# Side-chain substitutions in a minibinder against a TIP41-like protein

The site on this TIP41-like protein from Kickxellomycotina posed a problem of mixed chemistry. Its hydrophobic patches lay among acidic and basic side chains across loops, strands and helices, so a binder had to cover nonpolar surface while accommodating nearby charges.

Target sequence: MNIKHETFENDGLKGIKINDWEIHSSHKPILQNKGIEEYCQCLGFNVPEMLFGDNYLAVKHIPSGFSINLNALDALKLVEKGDKTSGMLKVKIAENWTKKSIEKNSSITKIVNPFDWTFSTKYNGTLLNEKQVKESEIGIDYEKLKIPEPLLFFDQNVLFEDDLGDNGVSSLSYKVRVMQSGFFILMRFFLRVDGVSVRIWDTRIYCSFENNLLIREITRKQSTFSDIANRIVRLDKDDEDLSMLNNSDFVNTLMNSPEFGSNEQILY

Starting binder, a helical minibinder of 83 residues: DEELYRRFLELLRELGIDPDDYSDEFIEYLWAYYRYLVERYTPEETAAKLGRWYDRMVAREREQIIMLKNADKDPEVRERMLR

The two are predicted to dock like this:
Amino acid sequence: MNIKHETFENDGLKGIKINDWEIHSSHKPILQNKGIEEYCQCLGFNVPEMLFGDNYLAVKHIPSGFSINLNALDALKLVEKGDKTSGMLKVKIAENWTKKSIEKNSSITKIVNPFDWTFSTKYNGTLLNEKQVKESEIGIDYEKLKIPEPLLFFDQNVLFEDDLGDNGVSSLSYKVRVMQSGFFILMRFFLRVDGVSVRIWDTRIYCSFENNLLIREITRKQSTFSDIANRIVRLDKDDEDLSMLNNSDFVNTLMNSPEFGSNEQILY
Amino acid sequence: DEELYRRFLELLRELGIDPDDYSDEFIEYLWAYYRYLVERYTPEETAAKLGRWYDRMVAREREQIIMLKNADKDPEVRERMLR
Repeated sequence: MNIKHETFENDGLKGIKINDWEIHSSHKPILQNKGIEEYCQCLGFNVPEMLFGDNYLAVKHIPSGFSINLNALDALKLVEKGDKTSGMLKVKIAENWTKKSIEKNSSITKIVNPFDWTFSTKYNGTLLNEKQVKESEIGIDYEKLKIPEPLLFFDQNVLFEDDLGDNGVSSLSYKVRVMQSGFFILMRFFLRVDGVSVRIWDTRIYCSFENNLLIREITRKQSTFSDIANRIVRLDKDDEDLSMLNNSDFVNTLMNSPEFGSNEQILY
Repeated sequence: DEELYRRFLELLRELGIDPDDYSDEFIEYLWAYYRYLVERYTPEETAAKLGRWYDRMVAREREQIIMLKNADKDPEVRERMLR
């Protein structure tokens, strides 16, 4: 049975209206100096280099007024703040940059920026007008989601990204797909600190249109960088080729089981 | 400014990026990042950062096109959308 739906796209806004739901995604360039200053004032710390402050995913159930929003500001409000003794990751400057700096100024042999922030965030989305959120033993039925079904809308987007002074990547992004039966969202925080660690912190949200329930799954993976590098050597790759390490889907296949996982039901 | 945009286009061609092959939105994203970079970095650093970001953006856009074309027919594509 085909459910009536309407897709739309206007001025960087892409979306779909289906059943009693509206789902849309905003696509704008990164913020410039004025927007950066406003975010820094609000947050009290320096923001990622690529700040997509005008990007968001909005999911709304029109009759109830329930909504989910994924946005950079709310995510950055939950960034872990380190003190000098805990929670901080120190990075080194990439060797190519160090060689260049030595050539320009012989008194500089190594620059180690005191880097406190990876922008790691336990943000799981912004809910409004939910009736209840409760722990669930029932998770997302992934085998059902693998069965072919018409894809009515798909989008992916970035909320923020930073290259950690050329020593890795920190990013928050999402994918959304809408089918006749429901919708599925993956929001991923991906961190790779070269020579140090790798994190993949995922929030997955699934809704069946037949139900007034949502399932939200939260998983957090972390590994040392060396564990990932050892797995890549088994793929007969040179350690100098880091291009595959920019693909979080690939990195995720190399990582062990999550160190944290939970399932929640959201009633609206 | 027109001179800054001309230098941006020259950098794109040096990176092997033909602006005519891409949407206005995609070029606007690159242009916004270029403007951010030139205020903060040397030309060499700007080129390296922009090039690396271009590679990431292209990978993301290609995946979206593949997903839209194949997701309703290919179980492996649908599984990738869950990862």

All structures and effects reported here were computed, and none was measured. Each design carried one substitution in the binder and was compared with the reference, the best design up to that point.

## 1. R60Q

R60Q was a probable wash for predicted binding. In helix 3, arginine had formed a salt bridge with target E161 and lain against target V158. Glutamine gave up both, but kept the backbone hydrogen bond to target Q156 and rested against that residue. The salt bridge appeared dispensable, and the reference was unchanged.

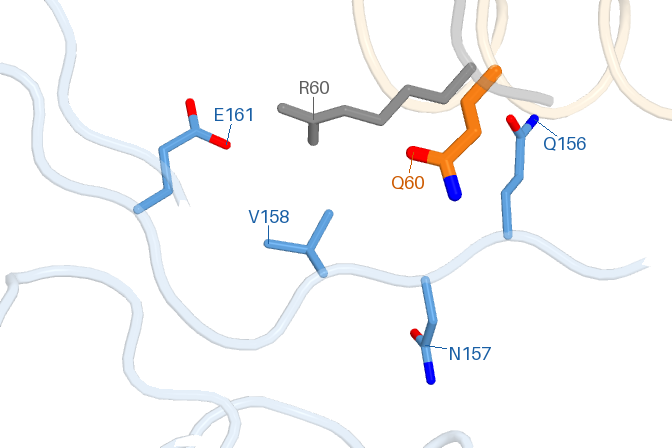
R60Q near target Q156, V158 and E161, with the old side chain in gray, the new one in orange and target residues in blue. Throughout, dashed lines are the polar contacts of just the one model drawn; a bond that most other predictions lack is treated as absent in the text.

## 2. E45D

In simulations, the E45D variant was predicted to bind about as favorably as the reference. The helix 3 glutamate had touched and hydrogen-bonded to target W97, whereas the shorter aspartate made no persistent contact. That interaction probably contributed little, and E45 was retained.

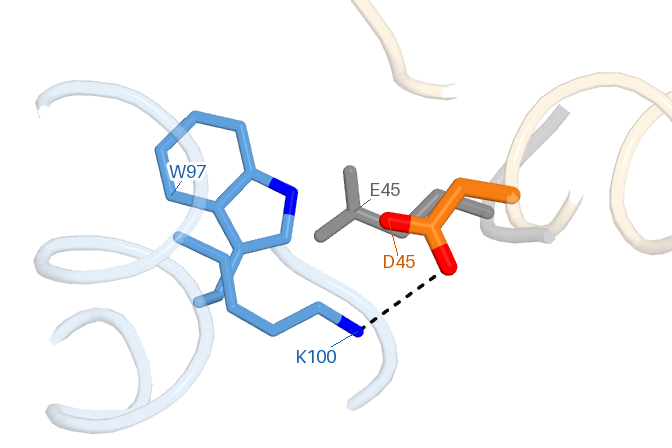
E45D beside target W97 and K100.

## 3. Y29Q

After Y29Q, the binder showed a gain in predicted affinity. The helix 2 tyrosine had lain across target H27, K28 and P29, and glutamine preserved only its hydrogen bond to the K28 backbone. Binder A32 and Y33 gained packing against target P29 and E49, respectively, while binder R60 lost its salt bridge. The slimmer side chain may have let the helix settle closer. This design became the reference.

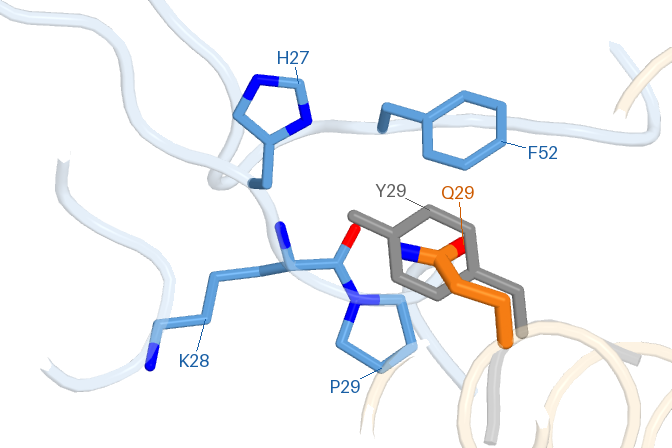
Y29Q with target H27, K28, P29 and F52.

## 4. L37E

L37E was evaluated for binding, and the prediction was strongly unfavorable. Leucine in helix 2 had only grazed target E49, but glutamate pressed a like charge against it. Binder Y33 lost its hydrogen bond and packing with E49, and binder Q29 lost its bond to the target K28 backbone. Charge repulsion probably disrupted this region, outweighing new contacts elsewhere. L37 was kept.

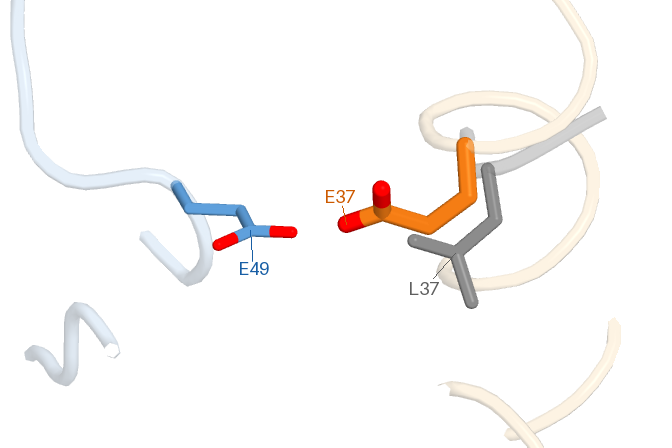
L37E next to target E49.

## 5. W53Y

W53Y was predicted to benefit binding relative to the reference. Both aromatic side chains, projecting from helix 3, sat against target M50 and F52. The smaller ring may have fitted this hydrophobic patch better, although the unchanged contacts did not explain the gain. Y53 was carried forward.

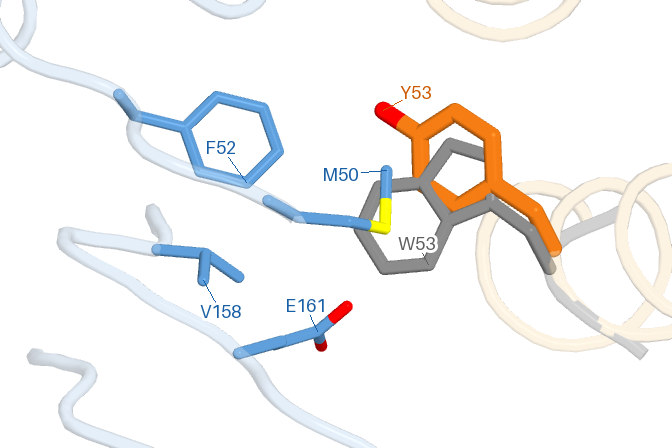
W53Y with target M50, F52, V158 and E161.

## 6. A71F

A71F was a probable improvement in modelled binding. Alanine in helix 3 had reached only target L151, while phenylalanine extended to target R177 and M179 as well. Binder M81 gained contact with target F184, although binder L68 left target F154 and binder L82 lost a backbone hydrogen bond to target R204. The ring plausibly covered surface that a methyl group left open, and this design became the reference.

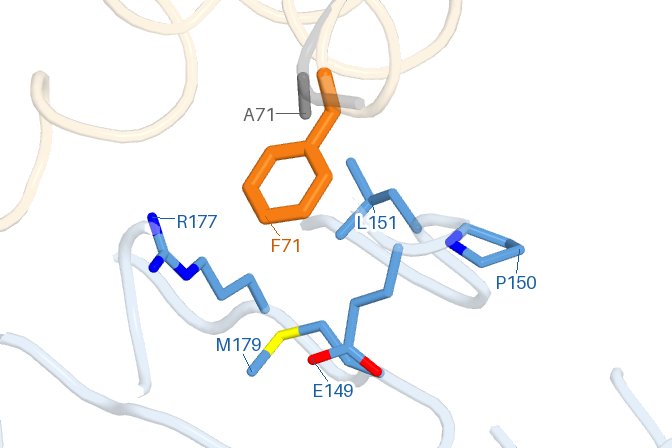
A71F among target E149, P150, L151, R177 and M179.

## 7. R52M

The simulated R52M variant was expected to bind about as well as the reference. Arginine in helix 3 had formed salt bridges with target D163 and D166, and methionine found no lasting partner. Such ion pairs may yield little net benefit when water competes for the charges. R52 remained.

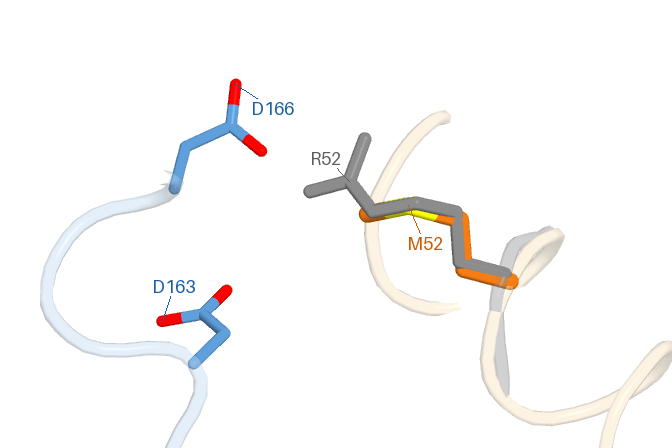
R52M opposite target D163 and D166.

## 8. F71H

F71H left predicted affinity roughly level with the reference. Histidine kept phenylalanine's contacts with target L151 and R177, lost target M179, and added hydrogen bonds to R177 and the target E149 backbone. A polar ring could apparently trade some hydrophobic coverage for hydrogen bonding. F71 stayed in place.

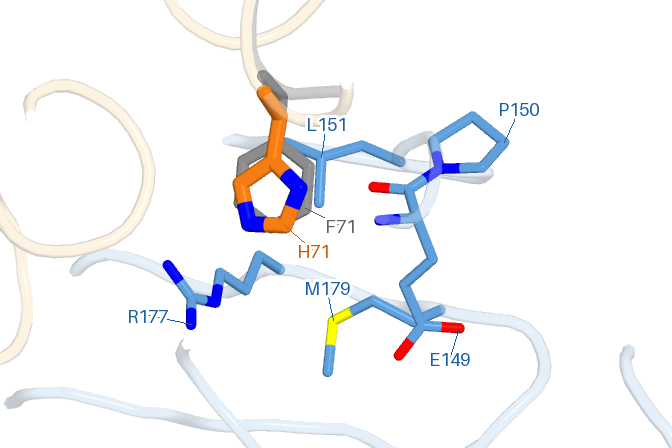
F71H with target E149, L151, R177 and M179.

## 9. E45M

For E45M, the computed effect on binding was neutral. In the current reference, E45 no longer held a stable contact with the target, and methionine merely brushed target W97. The nonpolar side chain seemed to bury too little surface to matter and was not adopted.

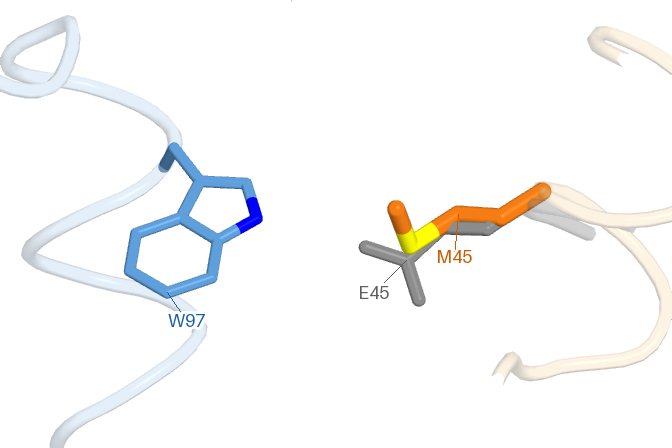
E45M near target W97.

## 10. L68V

L68V was predicted to be neutral for binding. Leucine in helix 3 had rested against target L151, which the shorter valine scarcely reached, and binder D72 lost its packing against target E149. With binder F71 also covering L151, the leucine contact may have been redundant. L68 was retained.

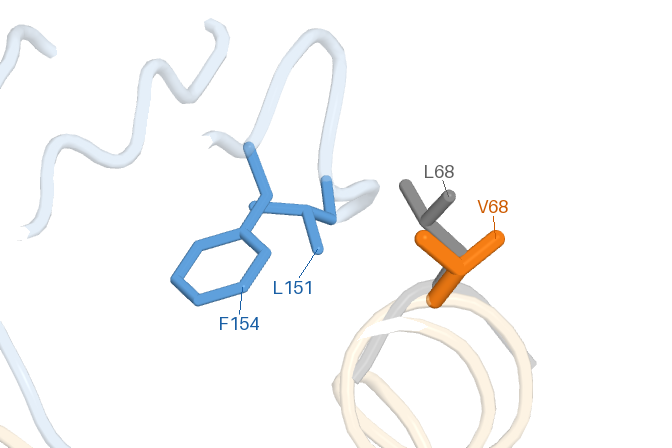
L68V beside target L151 and F154.

## 11. E45L

E45L was another probable wash in predicted binding. Neither glutamate nor leucine engaged the target consistently. Together with the aspartate and methionine results, this suggested a peripheral position indifferent to charge. The reference stood.

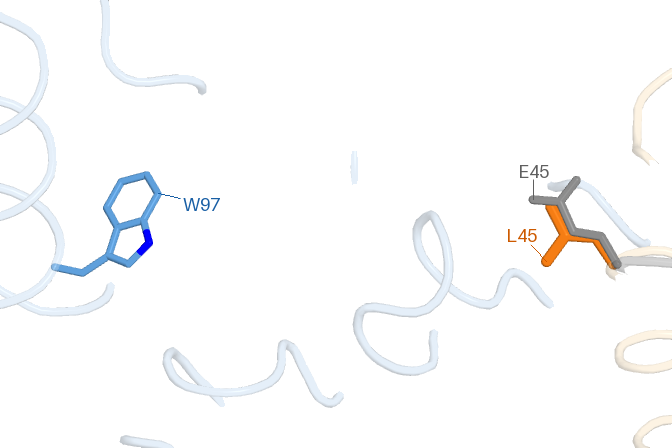
E45L near target W97.

## 12. R78W

In simulations, the R78W variant was predicted to bind less favorably than the reference. Arginine in helix 4 had touched target P148 and hydrogen-bonded to the target K146 backbone. Tryptophan bonded to the target L145 backbone instead and spread across target K146 to E149, L151, R177 and M179. Both kept a backbone hydrogen bond to R177.

Binder L68, F71 and D72, however, lost packing with target L151, M179 and E149, respectively. The bulky indole may have crowded out its neighbors, and removing the charge may also have mattered. R78 was kept.

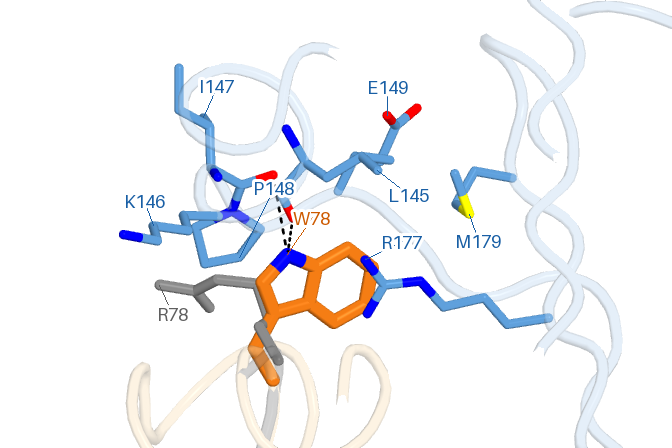
R78W along target L145 to E149, with R177 and M179.

## 13. Y36L

After Y36L, expected affinity was about equal to that of the reference. Leucine in helix 2 preserved tyrosine's contacts with target I30 and I36 and exchanged target E49 for Q32, to which binder R35 gained a hydrogen bond. Hydrophobic cover of the isoleucines appeared sufficient without a ring. Y36 was retained.

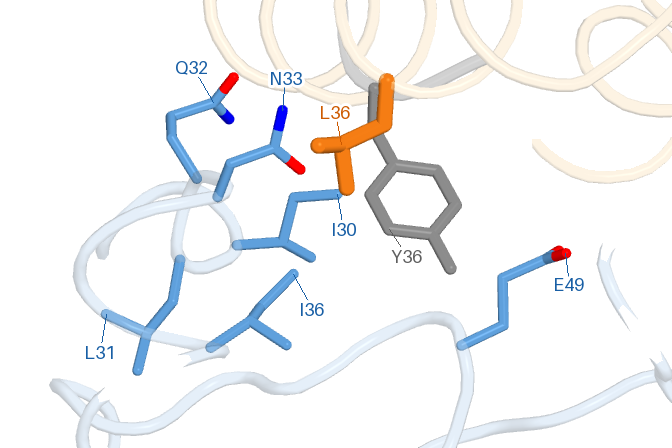
Y36L with target I30, Q32, I36 and E49.

## 14. F71V

F71V was evaluated, and the binding prediction was unfavorable. Valine touched target L151 but, like the original alanine, fell short of target R177 and M179. Binder L68 and D72 also lost packing, and polar contacts regained by binder E79 and L82 evidently did not compensate. The series suggested that reach and ring shape mattered more here than hydrophobicity alone. F71 was kept.

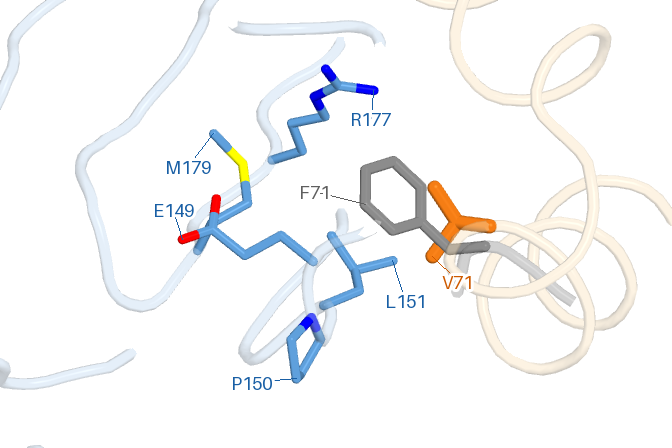
F71V with target L151, R177 and M179.

## 15. Q64D

Q64D was predicted to leave binding essentially unchanged. Glutamine in helix 3 had lain against target F154 and hydrogen-bonded to its backbone, whereas aspartate bonded to target Q156. One polar contact seemingly replaced another, and the substitution was not carried forward.

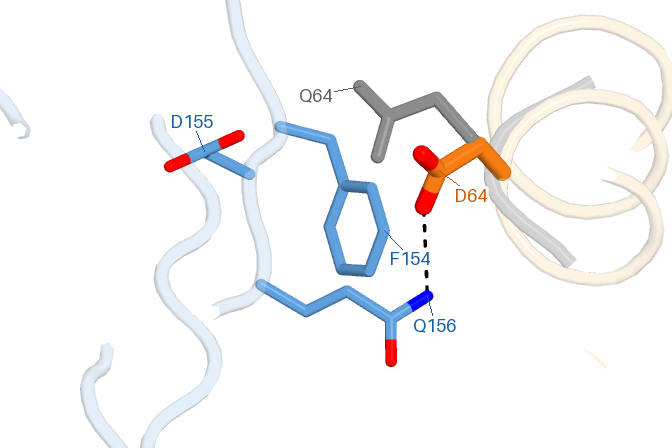
Q64D beside target F154, D155 and Q156.

## What the predictions favored

The best design overall was Y29Q/W53Y/A71F. It was predicted to bind far better than the starting binder, with a confidently modelled interface.

Final sequence: DEELYRRFLELLRELGIDPDDYSDEFIEQLWAYYRYLVERYTPEETAAKLGRYYDRMVAREREQIIMLKNFDKDPEVRERMLR

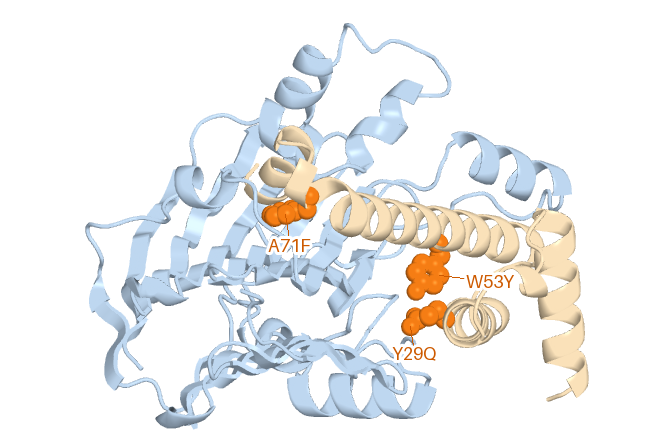
The final complex, with the target in pale blue, the binder in pale orange and the side chains that differ from the start as orange spheres.

The predictions favored a ring, phenylalanine or histidine, at binder position 71 to span target L151 and R177. They preferred tyrosine to tryptophan at 53, against target M50 and F52, and glutamine to tyrosine at 29, beside the target K28 backbone. Position 36 accepted either tyrosine or leucine over target I30 and I36. Binder Y33, Y41 and K49 engaged target E49, while binder M67, M81 and L82 covered hydrophobic surface around target F154, F184 and Y142, although none of these was varied.

Binder positions 45, 52, 60, 64 and 68 tolerated the substitutions tried, even where salt bridges were lost. The predictions disfavored small aliphatic side chains at 71, tryptophan in place of arginine at 78 and, most strongly, an acidic side chain at 37 facing target E49.